# Reading a minibinder interface on an SMI1/KNR4 family protein

The target is a bacterial SMI1/KNR4 family protein, possibly a single domain of it.

Target sequence: MESLEEKVKQALAQCGWNGSKRQEGVEALELMDLFGLYLFPAARIFVEQFGGMWMKGGFLPPRSDRKKTLTLIGWRTPDHELAYCESWFLPTVEVIQLQRKELLLAIGNVDHGDRYWSSEIIYWSENGKVYGETEGQFEEIAPNLFDFFAQFFGLKEEYRPYLDWNPDKNYEDYNLSDKIEAEMNQGTYVSYAQKRFAKNGGVPNPAQSKDAFTQWMLSMG

The starting binder has 89 residues: MDDDRIARILTQVAYVIERRVFGPDEIEAILKFLSRLEGDISADDDIDPVDREIALAIIDIMRKIVENGKDEEDLDELFSLVDELQARQ

In silico complex, binder last:
């Protein structure tokens, strides 16, 4: 019987992951660099290997016969060509990073395939954890990317079957969001990442996770 | 560089330009990027001549907006051309 690690690795390979740099990933990094979206080192390698990838995951619990899908670092889905670009440049990322004092990569969007659900934006943290965001809710959904992919492919039980709005998980701060947007519109905005790396003398943080997926990705990169 | 890739890149840049105002260092970097892209598109014989014409027109408008600031008519023209290029892919 195949191990969970073997099953997850095979599922990623079936989606097209082979450790090579993808053209769409290189394109995404160039745009991220151009517009000052600083990435921690492991995040850059992730973007190179997964940029533009579209994945089918496990079946949605228990109300649907459709599979969830994930668009990684891509500006294309069958239905939502530019969703990922908007997520990068909205004040949302900055509000969350400022509140948490934590560098995040918005790695993609999970479409749960149920018309009652919104797309969930998936964030990968410099500390290795994975978070989901939808409709103002932000919460840890996996301790690392390996666990996240195991859940996504239906090989491990998800933290919950589908998203429900929970006011206790709301991160929204409209005053801060409005301030960030105004500074961006004035050309005066300095991002959390820029301030943090300026304070630290420009030393990047390495990837913190030791999970199987992160090790596979880094060994191929 | 193929035409679909050009359309993807220009679409992403257009959305960022719409949402942000840039400081002087950012303006310099963006103009340099646009000039490089313009050169690559102009020199690549494999690009469809109609797609090349549209892409170069997009870059000209982007440069105008980045240098002179946002103007609603310029943004409307920008996205009209972006939509046209995308529809051809």
């Amino acid at each position: 019987m195949e191990s969970l690690e073997e099953k997850v690795k095979q599922a990623l390979a079936q989606c097209g992951w082979n450790g090579s740099k993808r053209q769409e990933g290189v394109e995404a990094l160039e745009l991220m660099d151009l517009f000052g979206l600083y990435l921690f080192p492991a995040a850059r390698i992730f973007v190179e290997q997964f940029g533009g990838m579209w994945m089918k995951g496990g079946f949605l619990p228990p109300r649907s016969d459709r599979k969830k899908t994930l668009t990684l670092i891509g500006w294309r889905t069958p239905d939502h060509e530019l969703a990922y670009c908007e997520s990068w440049f909205l004040p949302t990322v900055e509000v969350i990073q400022l509140q948490r004092k934590e560098l995040l990569l918005a790695i993609g969007n999970v479409d749960h395939g149920d018309r009652y659900w919104s797309s969930e934006i998936i964030y990968w943290s410099e500390n290795g954890k994975v978070y989901g965001e939808t409709e103002g809710q932000f919460e840890e959904i996996a301790p690392n990317l390996f666990d996240f992919f195991a859940q996504f492919f239906g090989l491990k039980e998800e933290y919950r079957p589908y998203l429900d709005w929970n006011p206790d998980k709301n991160y929204e701060d409209y005053n801060l969001s409005d301030k960030i947007e105004a500074e961006m519109n004035q050309g005066t905005y300095v991002s959390y990442a820029q301030k943090r790396f300026a304070k630290n003398g420009g030393v990047p943080n390495p990837a913190q996770s030791k999970d199987a997926f992160t090790q596979w990705m880094l060994s191929m990169g | 560089m193929d035409d679909d890739r050009i359309a993807r890149i220009l679409t992403q840049v257009a959305y960022v330009i719409e949402r942000r105002v840039f400081g002087p260092d950012e303006i310099e970097a963006i103009l340099k990027f646009l000039s490089r892209l313009e050169g690559d598109i102009s020199a690549d014989d494999d690009i469809d001549p109609v797609d090349r014409e549209i892409a170069l027109a997009i870059i000209d408008i982007m440069r105008k907006i980045v240098e002179n600031g946002k103007d609603e008519e310029d943004l409307d023209e920008l996205f009209s051309l972006v939509d046209e290029l995308q529809a051809r892919q």

The site is mostly helical. It combines nonpolar target residues, including Leu31, Leu34, Phe35 and Phe89, with charged ones such as Glu27, Glu30 and Arg76, and a stretch around Met184. The binder meets it mainly through its first two helices and the loop between them.

Every structure here, and every gain, loss or tie, is computed rather than measured. Each variant is built on the best design so far, called the baseline. Substituted residues always belong to the binder, and the residues they contact belong to the target.

## 1. Val21 to Ile

Val21, in the binder's loop, forms a backbone-to-backbone hydrogen bond with the target's Met184 and rests against Asn185 and Gln186. Substituting Ile is predicted to be detrimental to binding, so the baseline stays.

Ile21 keeps Asn185 but loses the hydrogen bond and Gln186, while the binder's Val13 leaves the target's Phe35. The extra methyl group probably crowds a spot where the backbones must approach closely.

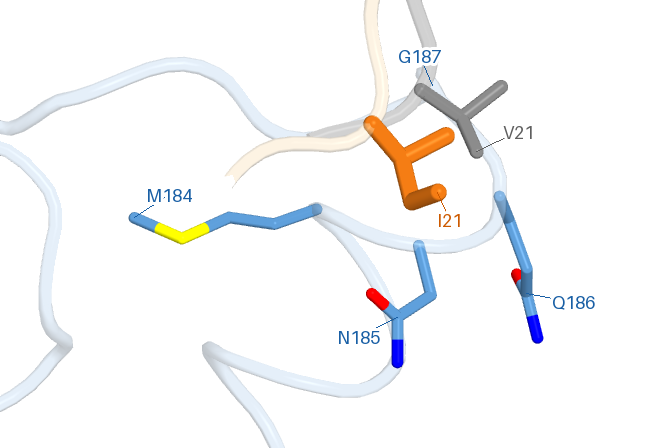
Val21 to Ile beside Met184 and Asn185, with the old side chain gray, the new one orange and target residues blue. Here and below, any dashes link polar atoms that lie close in one sampled model; some don't hold up in repeat predictions, and the text doesn't count them.

## 2. Asp4 to Glu

Asp4, in helix 1, forms a salt bridge with the target's Arg76. Lengthening it to Glu raises predicted affinity, and this variant becomes the baseline.

Glu4 has no steady target contact, so the contacts do not explain the gain. The salt bridge appears dispensable, as solvent-exposed ion pairs often are.

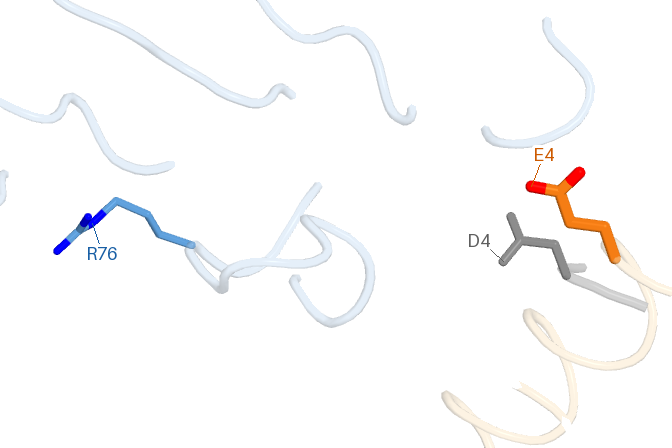
Asp4 to Glu, with the target's Arg76.

## 3. Arg19 to Ala

In this baseline, Arg19 of helix 1 only grazes the target's Phe89 and Leu90. The Ala variant is predicted to underperform the baseline and is set aside.

Ala19 makes no lasting contact. Arginine's long, positive side chain may help near this acidic target, but such faint contacts explain little.

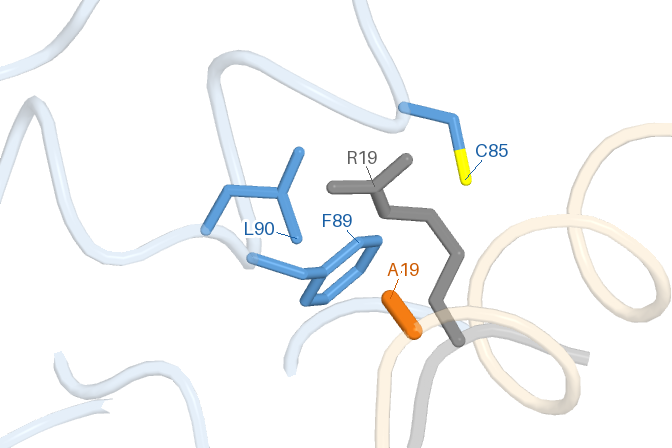
Arg19 to Ala, near the target's Cys85, Phe89 and Leu90.

## 4. Ile17 to Leu, Arg19 to Ala, Asp25 to Glu

Ile17 in helix 1 and Asp25 in helix 2 have no steady target contact, while Arg19 grazes Phe89 and Leu90. The model says these substitutions together strengthen the interface, and all three are carried forward.

Leu17 and Glu25 stay off the target, and Ala19 brushes Phe89 and Asn185. Elsewhere, the binder's Arg20 now rests on Met184 and its Lys70 hydrogen-bonds to Asn185, suggesting subtle reseating. Since Ala19 alone was unfavorable, its companions seem to matter, though neither is isolated.

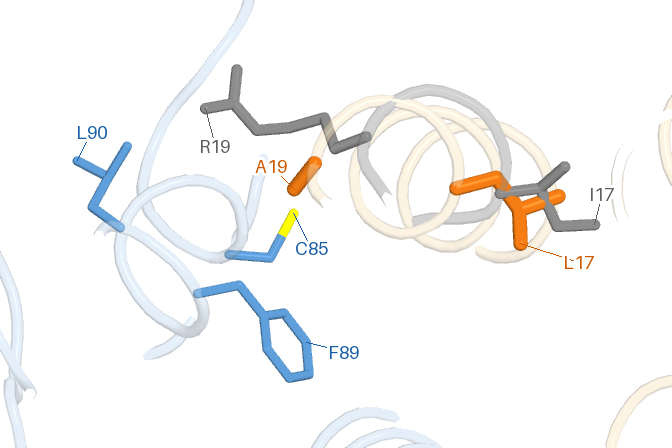
Arg19 to Ala and Ile17 to Leu, with the target's Cys85, Phe89 and Leu90.

## 5. Ile9 to Val, Val21 to Leu, Ala29 to Leu

Ile9 in helix 1 lightly touches the target's Leu31, and Ala29 in helix 2 lightly touches Leu34. Val21 bonds to the Met184 backbone and lies against Asn185 and Gly187. This combination is predicted to be strongly detrimental and is dropped.

No reliable pose emerges. Crowding at position 21 would fit the Ile result, but the other substitutions could also be responsible.

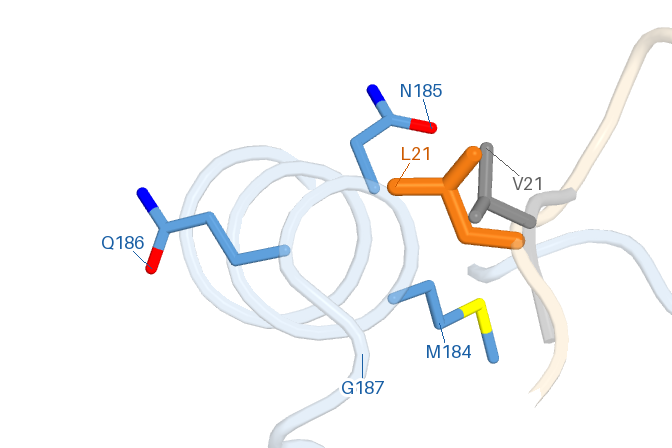
Val21 to Leu, beside target residues Met184 through Gly187.

## 6. Arg5 to Met, Glu26 to Lys, Phe33 to Lys

Arg5 in helix 1 forms a salt bridge with the target's Glu27. In helix 2, Glu26 skims Gln194 and Phe33 covers Leu31 and Leu34. These substitutions sharply lower predicted affinity, and the baseline stands.

The model cannot place this variant confidently. Removing an ion pair and putting charge against two leucines are both plausible causes.

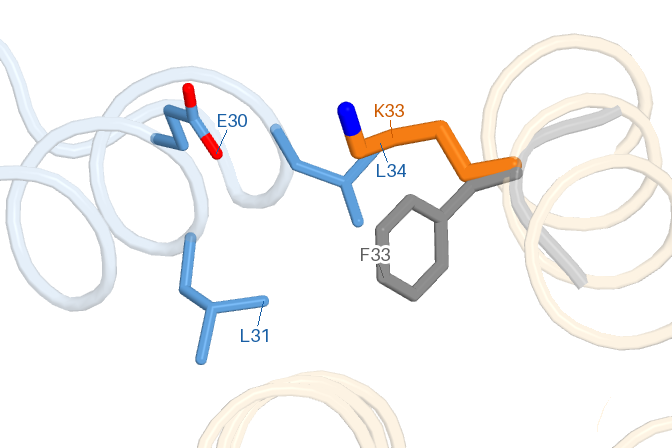
Phe33 to Lys, overlaid on the baseline's pose, with the target's Glu30, Leu31 and Leu34.

## 7. Val13 to Ala, Tyr15 to Trp, Asp83 to Asn

In helix 1, Val13 leans on the target's Phe35, and Tyr15 grazes Cys85 and Glu86. Asp83, in helix 4, has no steady contact. The variant is predicted to fall far below the baseline and is discarded.

Its pose is uncertain. Alanine may leave a hollow beside Phe35, or tryptophan may be too bulky, but these effects cannot be separated.

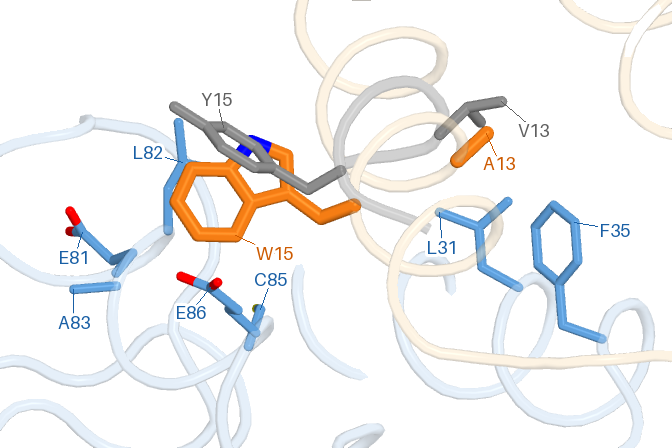
Tyr15 to Trp and Val13 to Ala, with the target's Leu31, Phe35, Cys85 and Glu86.

## 8. Ile9 to Met, Phe22 to Tyr, Ile30 to Met

Ile9 just reaches the target's Leu31. Phe22 in the loop sits against Phe35, and Ile30 in helix 2 contacts both Leu34 and Phe35. The model says the substitutions greatly weaken the interface, so none is kept.

There is no dependable pose to inspect. Two of the changes border Phe35, suggesting that packing there is sensitive to shape.

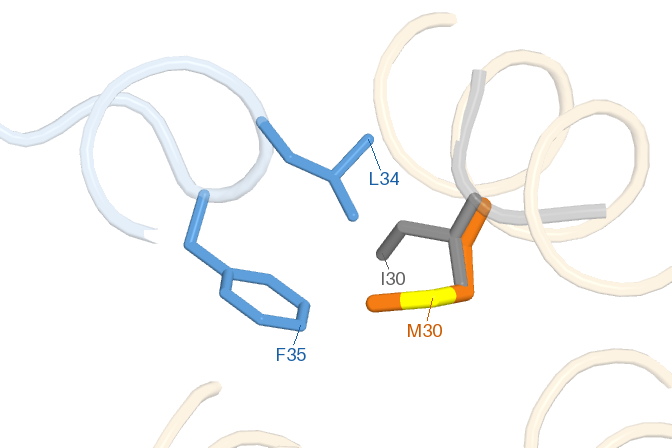
Ile30 to Met, overlaid on the baseline's pose, with the target's Leu34 and Phe35.

## 9. Phe22 to Tyr

This substitution adds only a hydroxyl to the ring that contacts the target's Phe35. It is predicted to be highly detrimental to binding, and Phe22 stays.

The pose shifts, and Tyr22 leaves Phe35, merely brushing Met184. The binder's Leu17 gains Phe35 and Val21 settles against Met184, but Gln12, Val13 and Arg20 lose contacts. The hydroxyl probably fits poorly in this nonpolar cluster, which could by itself account for variant 8.

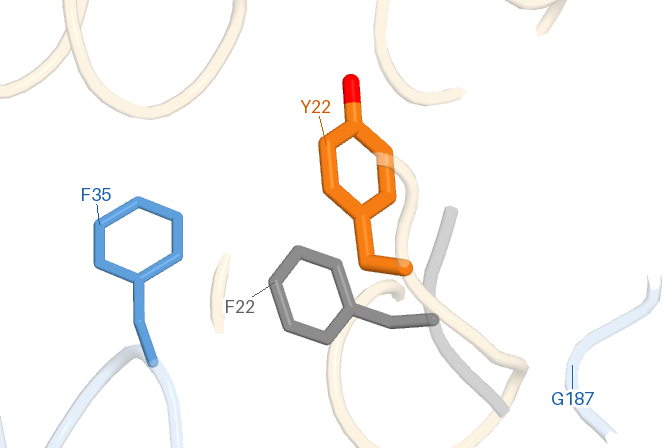
Phe22 to Tyr, with the target's Phe35 and Gly187.

## 10. Val13 to Ile, Glu26 to Arg

Val13 rests on the target's Phe35, while Glu26 hardly reaches Gln194. The pair raises predicted affinity and defines the new baseline.

Ile13 spans Leu31 and Phe35, and Arg26 lies along Phe35 while hydrogen-bonding to the Leu34 backbone. The binder's Tyr15 gains packing on Cys85 and Phe33 on Glu30, although Arg8 leaves Trp75. Fuller coverage of the nonpolar patch is a likely reason, with the credit undivided between the substitutions.

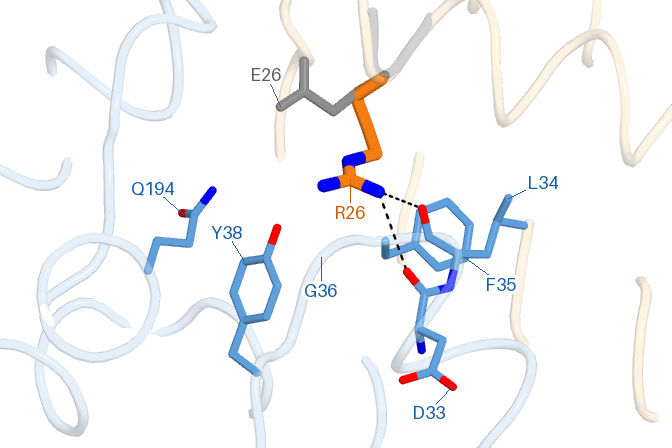
Glu26 to Arg, near the target's Leu34, Phe35 and Gln194.

## 11. Arg8 to Tyr, Tyr15 to Leu, Val16 to Trp

All three lie in helix 1. Arg8 touches the target's Glu24 and pairs with Glu27, though it sits near the like-charged Arg76. Tyr15 contacts Cys85 and Glu86, and Val16 nestles among Phe35, Trp88 and Phe89. The variant is predicted to do far worse than the baseline and is not retained.

Tyr8 moves to Gly74, Trp75 and Leu82, Leu15 to Phe89, and Trp16 contacts Phe35, Leu37 and Phe89. These contacts apparently cannot repay the lost salt bridge or the disturbed fit around position 16.

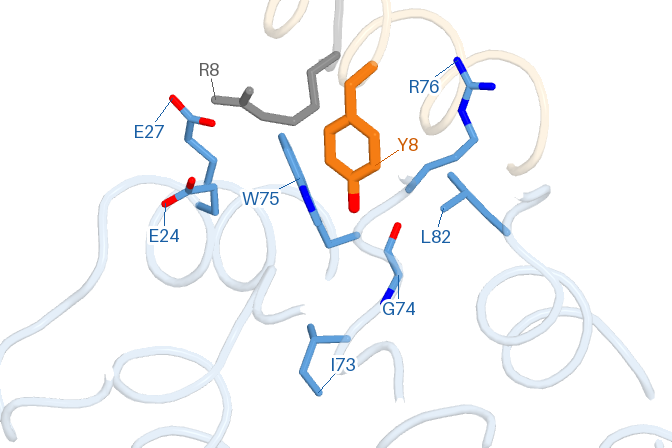
Arg8 to Tyr, with the target's Glu24, Glu27, Trp75, Arg76 and Leu82.

## 12. Phe22 to Ser, Phe33 to Arg, Arg36 to Tyr

Phe22 now contacts the target's Phe35 and Phe89, and Phe33 covers Glu30, Leu31 and Leu34. Arg36, in helix 2, pairs with Glu30. The model says these substitutions severely weaken the interface, leaving the baseline in place.

No trustworthy pose results. Trading two packed rings for polar side chains probably strips away much of the hydrophobic contact.

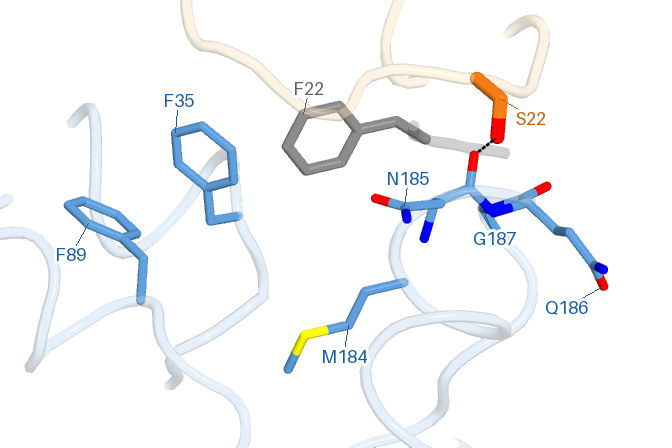
Phe22 to Ser, with the target's Phe35, Phe89 and Met184.

## 13. Ile9 to Leu, Arg26 to Gln

Ile9 lies against the target's Glu27, and Arg26 engages Phe35 and the Leu34 backbone. The pair is predicted to be detrimental to binding and is not adopted.

Leu9 keeps Glu27, whereas Gln26 loses the hydrogen bond and only skims Phe35 and Gly36. The shorter side chain at 26 is the likelier cause, though it is not tested alone.

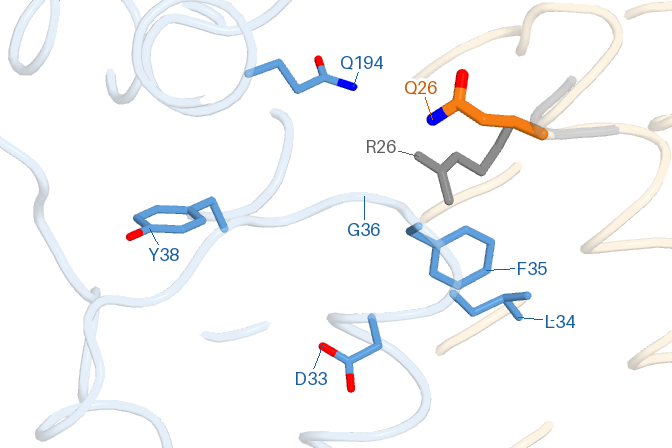
Arg26 to Gln, near the target's Leu34, Phe35 and Gly36.

## 14. Val16 to Thr, Ala29 to Glu, Ile30 to Phe

Val16 sits among the target's Phe35, Trp88 and Phe89, Ala29 grazes Leu34, and Ile30 contacts Leu34 and Phe35. The substitutions cut predicted affinity steeply, and the baseline holds.

The pose is unresolved. A hydroxyl among aromatic rings, a charge beside leucine or an oversized ring could each disrupt packing.

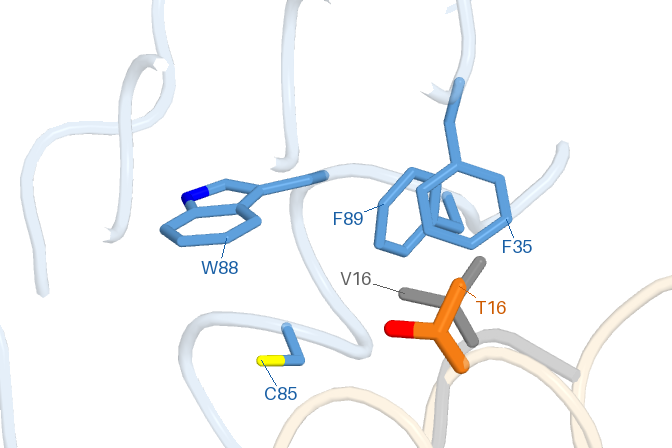
Val16 to Thr, with the target's Phe35, Trp88 and Phe89.

## 15. Tyr15 to Lys, Val16 to Gln, Lys70 to Tyr

Tyr15 lies on the target's Cys85 and Glu86, Val16 occupies the aromatic cluster, and Lys70, in a later loop, now only brushes Asn185. The variant is predicted to trail the baseline and is left behind.

Lys15 turns to Leu82, Gln16 keeps Phe35 and Phe89 but loses Trp88, and Tyr70 has no steady contact. A polar amide probably suits those rings less well than valine, although Tyr15's removal may contribute.

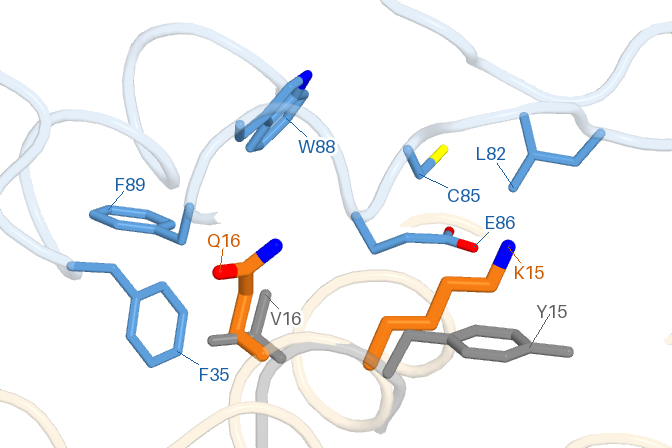
Val16 to Gln and Tyr15 to Lys, with the target's Phe35, Leu82, Trp88 and Phe89.

## 16. Val16 to Gly, Phe33 to Ser

Val16 contacts the target's Phe35, Trp88 and Phe89, and Phe33 contacts Glu30, Leu31 and Leu34. The model says shrinking both weakens the interface greatly, so neither change is kept.

Gly16 scarcely reaches Phe35 and Phe89, and Ser33 scarcely reaches Leu34. The binder's Ile13 trades Leu31 for Leu34 and Ala19 gains Phe89, while Arg8 and Ile9 lose packing. Lost nonpolar contact is the likely cost, and glycine may also destabilize helix 1.

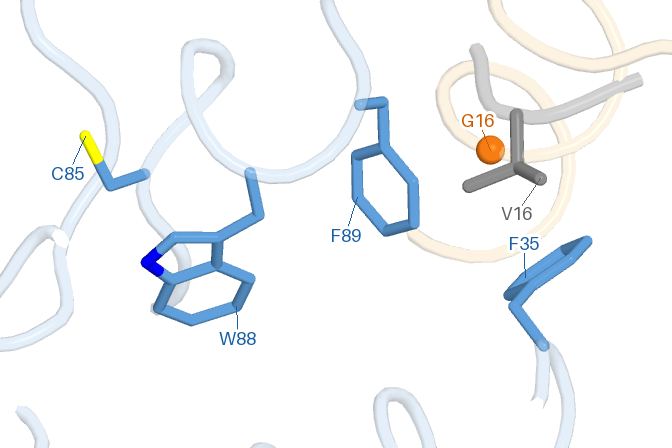
Val16 to Gly, with the target's Phe35, Trp88 and Phe89.

## 17. Val21 to Ser, Arg26 to Tyr, Arg36 to Val

Val21 bonds to the target's Met184 backbone and touches Asn185, Arg26 engages Leu34 and Phe35, and Arg36 pairs with Glu30. Together the substitutions are predicted to be about neutral for binding, and the baseline is unchanged.

Ser21 preserves the Met184 bond and adds one to the Asn185 backbone. Tyr26 lies on Phe35 and Gly36 and hydrogen-bonds to Gln194, while Val36 has no steady contact. The new interactions may offset the lost ones, or the Glu30 salt bridge may matter little.

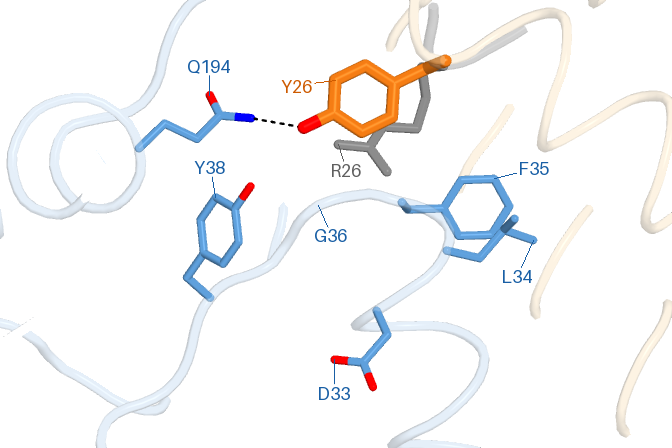
Arg26 to Tyr, near the target's Phe35, Gly36 and Gln194.

## What this target wants from a binder

The best design is variant 10, predicted to bind far better than the start and modelled with a confident interface. It carries Glu4, Ile13, Leu17, Ala19, Glu25 and Arg26.

Final sequence: MDDERIARILTQIAYVLEARVFGPERIEAILKFLSRLEGDISADDDIDPVDREIALAIIDIMRKIVENGKDEEDLDELFSLVDELQARQ

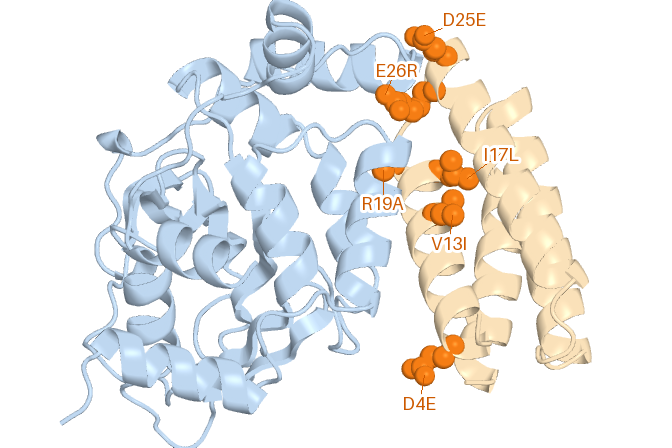
The final complex, with the target pale blue, the binder pale orange and side chains that differ from the start as orange spheres.

The predictions favor close nonpolar packing around the target's Phe35 and its neighbors Leu31, Leu34, Trp88 and Phe89. The binder supplies this through Ile13, Val16 and Ile30, all branched aliphatic residues, and the rings of Phe22 and Phe33. The evidence is cleanest for Phe22, since the others change only in combinations.

At the edges, the predictions favor a compact residue at binder position 21, such as Val or perhaps Ser, that preserves the backbone bond to the target's Met184. Position 26 seems to suit a large side chain that lies on Phe35 and offers a hydrogen bond, such as Arg or Tyr. The binder's Arg5 and Arg8 complement the target's Glu27 and appear worth keeping, whereas the salt bridges from positions 4 and 36 look less important.

The predictions disfavor a hydroxyl at 22, added bulk at 21, and polar, undersized or oversized replacements within the nonpolar cluster.